# Nanobody variants against a DUF1871 family protein

The target is a DUF1871 family protein from Pseudomonadota, possibly a single domain of it. The site is a mostly helical surface that mixes hydrophobic, polar and charged side chains.

Target sequence: MTTPQVEAVARVLAEWNPLGDAAKKVTDLDGYRVEAADIVFGLKIRGDSVSLEKHVMDVLNQAFELKLDPQSCAGPAKKIAAVLAEKD

Starting nanobody (VHH): EVQLVESGGGVVQPGGSLRLSCAASGFTVSSHGMSWVRQAPGKGPEWVSAIAMGGAFTYYADSVKGRFTISRDNSKNTLYLQMNSLRPEDTALYYCAKDFPPKFPSDGYISSQGTLVTVSS

Numbering is sequential along each chain and follows no antibody scheme. At the start, binder W47 and A50 rest against target I45 and F41, respectively. In CDR2, A52 packs against target D38, to which M53 and G54 make backbone hydrogen bonds, while A56 makes one to target Q62. Binder F57 and Y59 add further packing.

All structures and outcomes here are predictions from a model, with no experimental test behind them. Each mutation is made on the best design so far, called the incumbent, and compared with it.

## 1. D99Y

Predicted affinity decreases with D99Y. The CDR3 aspartate has no steady contact with the target, and the tyrosine variant cannot be placed with confidence. The large ring may fit poorly at the base of the loop, but no lost contact explains the result.

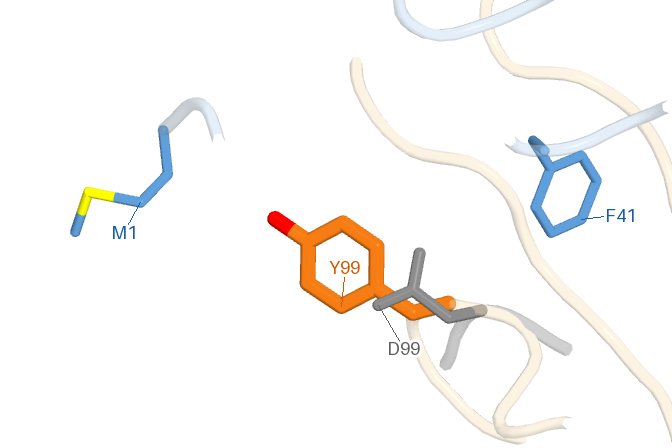
Binder mutation D99Y, with the old side chain in gray, the new one in orange, and target M1 and F41 in blue. Only one of the repeated predictions is pictured each time, with dashes for its possible hydrogen bonds; a bond that most other predictions lack is treated as absent in the text.

## 2. F57W

F57W is predicted to be deleterious. The phenylalanine lies against target D58 and Q62, whereas tryptophan leaves the binding geometry uncertain. Its fused rings may need more room than this helix face offers.

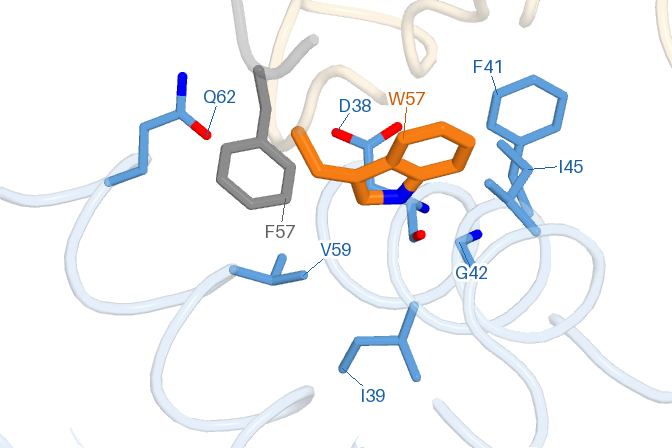
F57W laid onto the earlier pose, with target residues including D38, F41, V59 and Q62.

## 3. F100T

F100T leaves predicted affinity about the same. The phenylalanine only grazes target F41 and I45, and threonine still brushes F41. Elsewhere, binder M53 gains packing against target M1, and binder F57 against target V59. The ring at position 100 seems to contribute little in this design, but the mutation brings no advantage and is not kept.

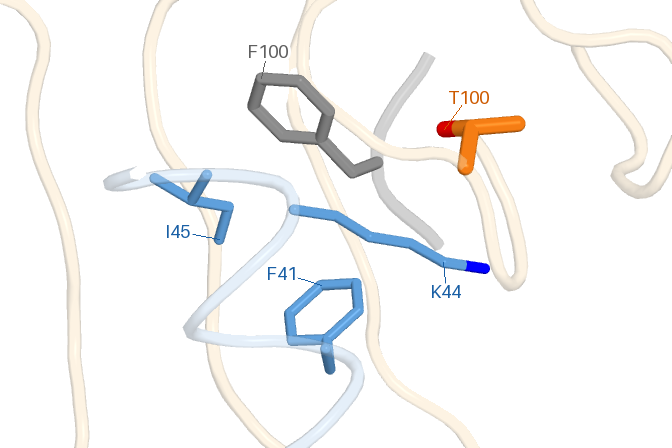
F100T beside target F41, K44 and I45.

## 4. S35G

With S35G, predicted affinity decreases. The serine, at the end of CDR1, makes marginal contact with target F41, and the glycine variant has no dependable docking arrangement. Removing the side chain may loosen the strand that supports the binding face.

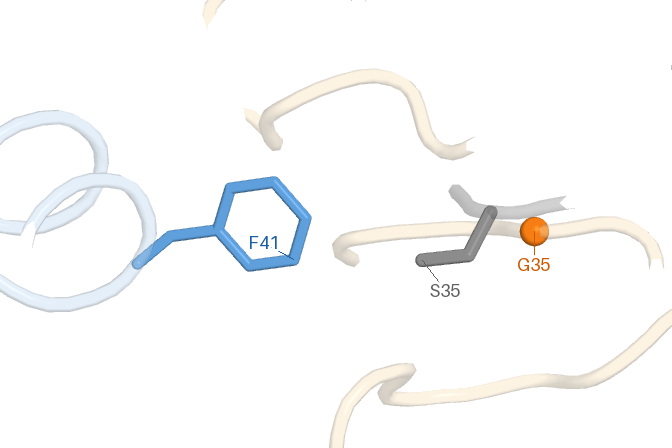
S35G shown with target F41.

## 5. Y59V

Y59V decreases predicted affinity. The tyrosine spreads across target G42, I45 and R46, while the valine complex is too uncertain to assign contacts. Glycine leaves a shallow hollow on a helix that a flat ring can cover, and valine is probably too short to do the same.

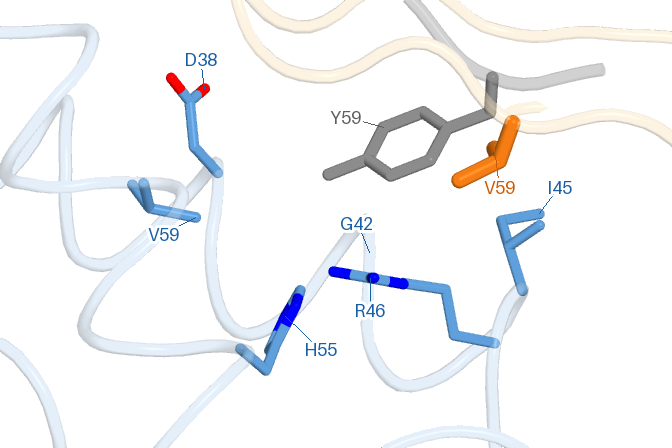
Y59V with target residues including G42, I45 and R46.

## 6. I51V

The mutation I51V is predicted to be deleterious. The isoleucine, near the start of CDR2, hardly reaches target F41, yet removing one carbon leaves the complex poorly defined. This position usually points into a nanobody's core, so the cost may come from weaker support for the loop.

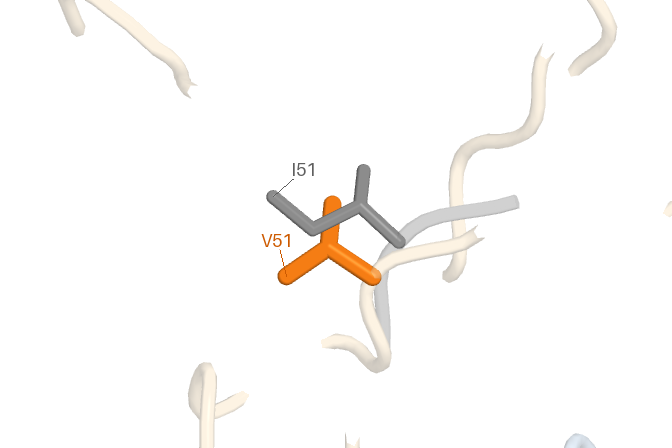
I51V, with no target residue close enough to be drawn.

## 7. D99P

Predicted affinity decreases when D99P is introduced. The aspartate has no persistent target contact to lose, and the proline variant yields no reliable placement. Proline restricts the backbone and removes its amide hydrogen, either of which could disturb CDR3. The starting design remains the incumbent.

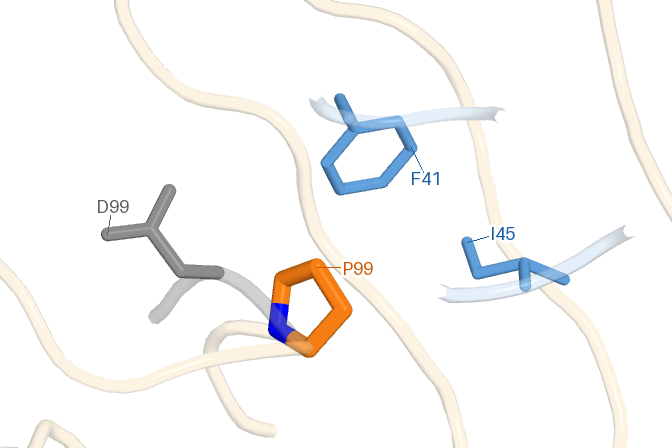
D99P near target F41 and I45.

## 8. G55T

G55T is predicted to be beneficial. Glycine at this CDR2 turn makes no steady target contact. Threonine forms backbone hydrogen bonds with target D38 and Q62, adds another hydrogen bond to D38, and packs against D38, V59 and A63.

With both a hydroxyl and a methyl group, threonine plausibly suits a spot where a carboxylate lies beside small hydrophobic residues. The G55T variant becomes the incumbent.

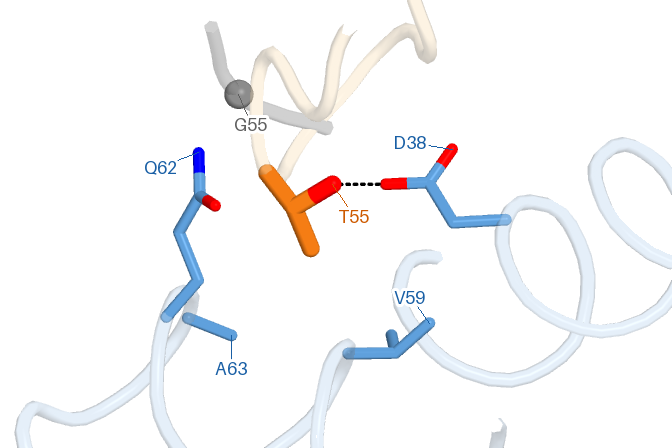
G55T among target D38, V59, Q62 and A63.

## 9. I51F

I51F brings a large decrease in predicted affinity. The isoleucine has only glancing contact with target F41, and no trustworthy pose emerges for phenylalanine. Since both a smaller and a larger hydrophobic residue fare worse, the likely requirement is a close fit within the binder itself.

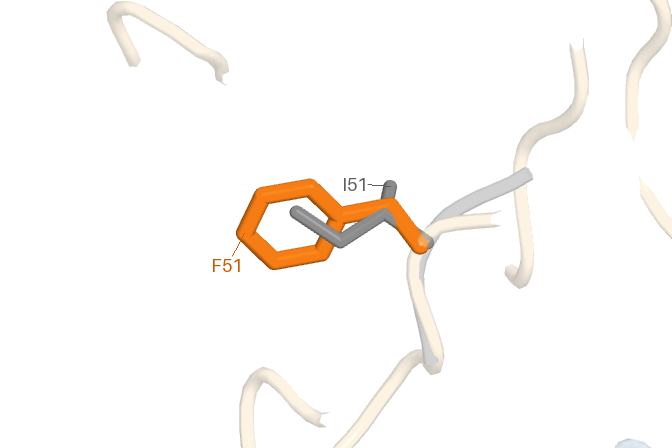
I51F, with no target residue within drawing range.

## 10. Y59R

Y59R is predicted to be strongly deleterious. In the incumbent, the tyrosine covers target F41, G42, I45 and R46, but with arginine the binding mode is unresolved. Arginine has the reach that valine lacks, which suggests that length cannot replace the ring. A positive charge near target R46 may add to the cost.

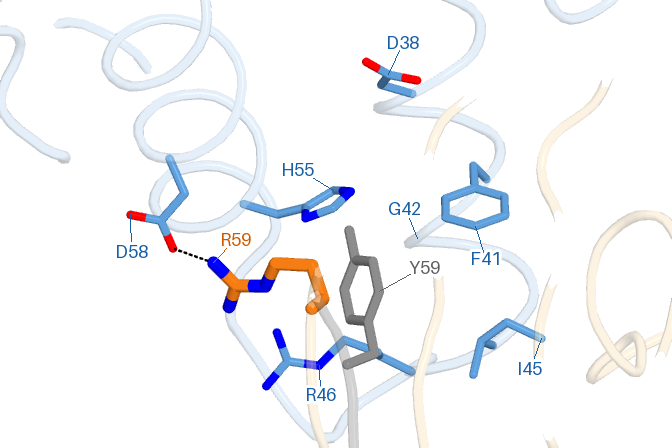
Y59R with target residues including F41, G42, I45 and R46.

## 11. F57I

Predicted affinity increases greatly with F57I. Phenylalanine packs against target D58 and Q62, whereas isoleucine keeps Q62 and exchanges D58 for V59. Nearby, binder T55 gains packing against target Q62.

An aliphatic side chain is a more natural partner for valine than a ring is for aspartate, and the smaller residue may let CDR2 settle against the helix. This reading also fits the poor result with tryptophan. F57I joins G55T in the incumbent.

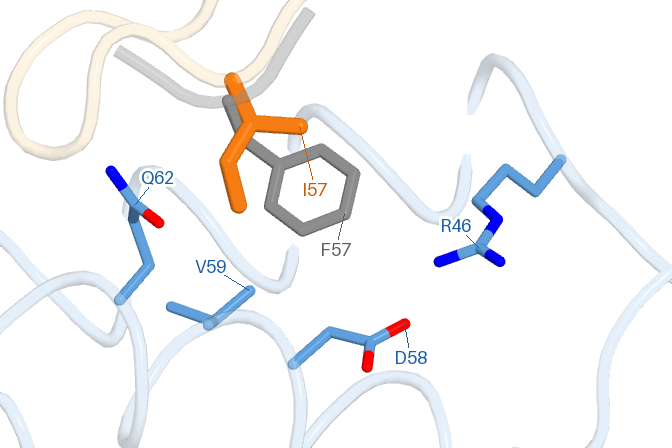
F57I alongside target R46, D58, V59 and Q62.

## 12. S35K

S35K is predicted to be deleterious. The serine's faint contact with target F41 disappears, and lysine finds no steady partner, although binder A50 gains packing against target I45. These small changes do not readily explain the outcome. Together with S35G, it suggests that a small polar side chain suits the local structure.

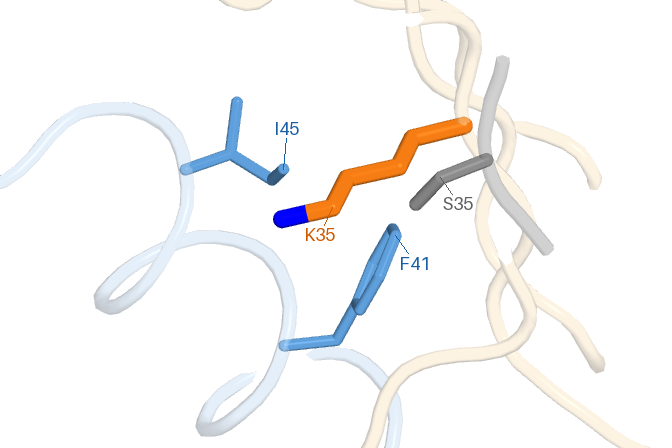
S35K with target F41 and I45.

## 13. P101G

P101G increases predicted affinity. The CDR3 proline has no steady target contact, and glycine only skims target K44 and I45, but the surrounding contacts change. Binder A50 and P102 gain packing against target I45, and binder D99 trades its salt bridge with target K44 for a backbone hydrogen bond to the same residue. Packing is lost between binder T55 and target V59, and between binder F100 and target F41.

Glycine's backbone freedom may let the loop fit better around the end of the target helix, outweighing those losses. P101G is carried forward with G55T and F57I.

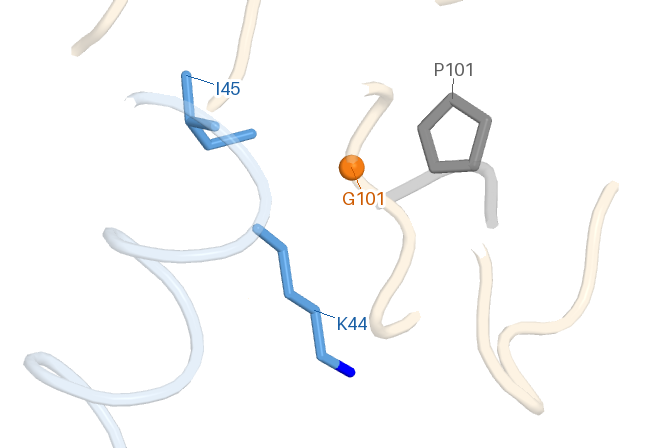
P101G near target K44 and I45, with the old binder laid onto the new pose.

## 14. I57V

With I57V, predicted affinity decreases sharply. Isoleucine contacts target V59 and Q62, while valine retains only Q62. Both side chains are hydrophobic and beta-branched, so isoleucine's extra carbon appears to supply an important reach to target V59.

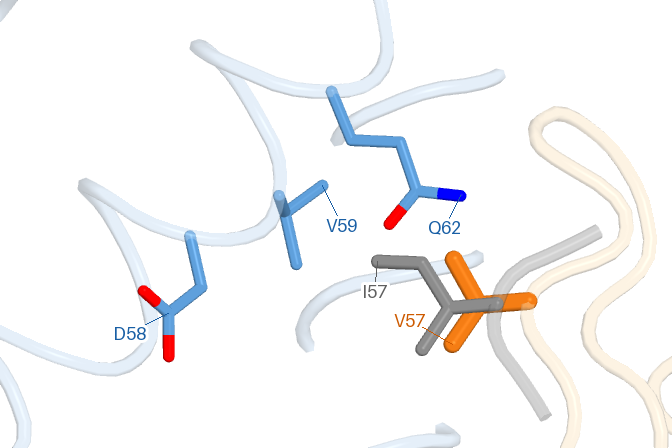
I57V beside target D58, V59 and Q62.

## 15. D99T

D99T is predicted to be highly deleterious. The aspartate's backbone hydrogen bond to target K44 is lost, and threonine merely brushes target F41. Binder K103 also loses its backbone-to-backbone hydrogen bond with target K44 and its packing against K44 and G47, although binder A52 gains contact with target F41. The aspartate probably helps to shape CDR3, which would also account for the results with tyrosine and proline.

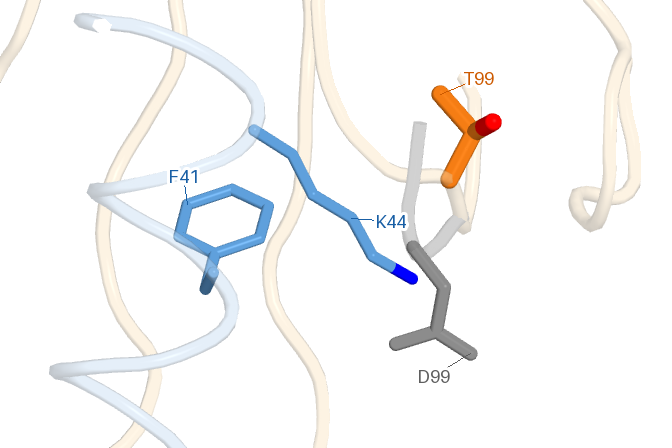
D99T with target F41 and K44.

## 16. M53E

A large decrease in predicted affinity follows M53E. Methionine lies against target V34 and A37 and makes a backbone hydrogen bond to target D38. Glutamate holds no steady contact, the pose shifts, and binder F104 loses its packing against target L43. A carboxylate is probably a poor match for a hydrophobic patch next to an acidic residue. The incumbent is retained.

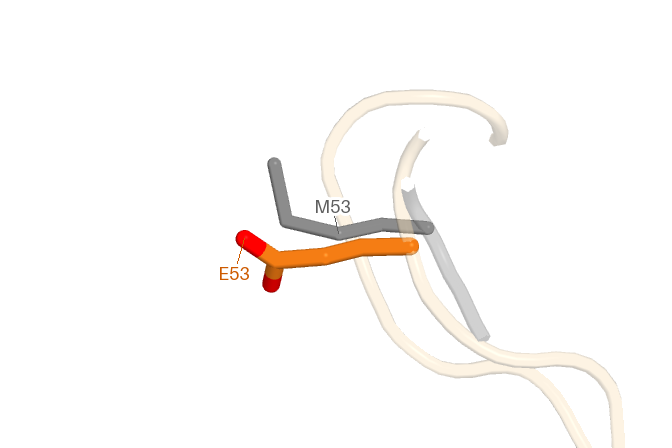
M53E, with the old binder laid onto the new pose and no target residue near enough to be drawn.

## The best design

The best design overall carries G55T, F57I and P101G. Its predicted affinity is far higher than that of the start, and its interface is modelled with confidence.

Final sequence: EVQLVESGGGVVQPGGSLRLSCAASGFTVSSHGMSWVRQAPGKGPEWVSAIAMGTAITYYADSVKGRFTISRDNSKNTLYLQMNSLRPEDTALYYCAKDFGPKFPSDGYISSQGTLVTVSS

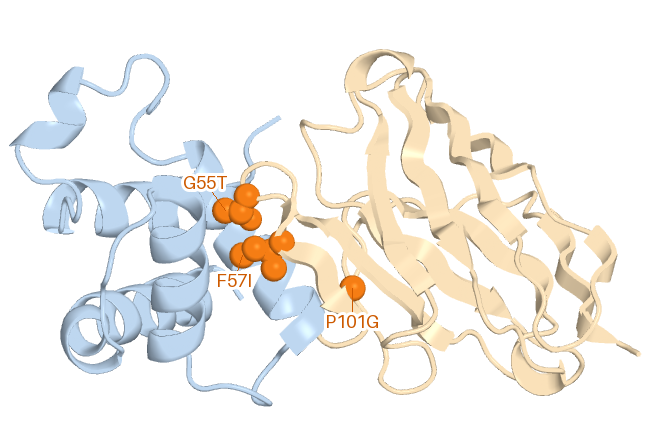
The final complex, with the target in pale blue, the binder in pale orange and the side chains that differ from the start as orange spheres.

## What this target wants from a binder

The predictions favor a CDR2 that hydrogen bonds to target D38 through binder residues 53 to 55, with threonine at 55 supplying both polar contact and packing. On either side, they favor hydrophobic residues of suitable reach: methionine at 53 for target V34 and A37, and isoleucine at 57 for target V59 and Q62.

Target I45 is a hub for packing, met by binder W47, A50, Y59, P102 and K103, and the aromatic ring at 59 is preferred to valine or arginine. CDR3 does best with flexible glycine at 101 and aspartate at 99, while binder K103 and F104 together cover target L43, K44 and G47.

The predictions argue against negative charge at binder position 53, against aromatic bulk or a shortened side chain at 57, and against the replacements tried at S35, I51 and D99. Residues with little direct contact may still be needed to hold the binding loops in shape.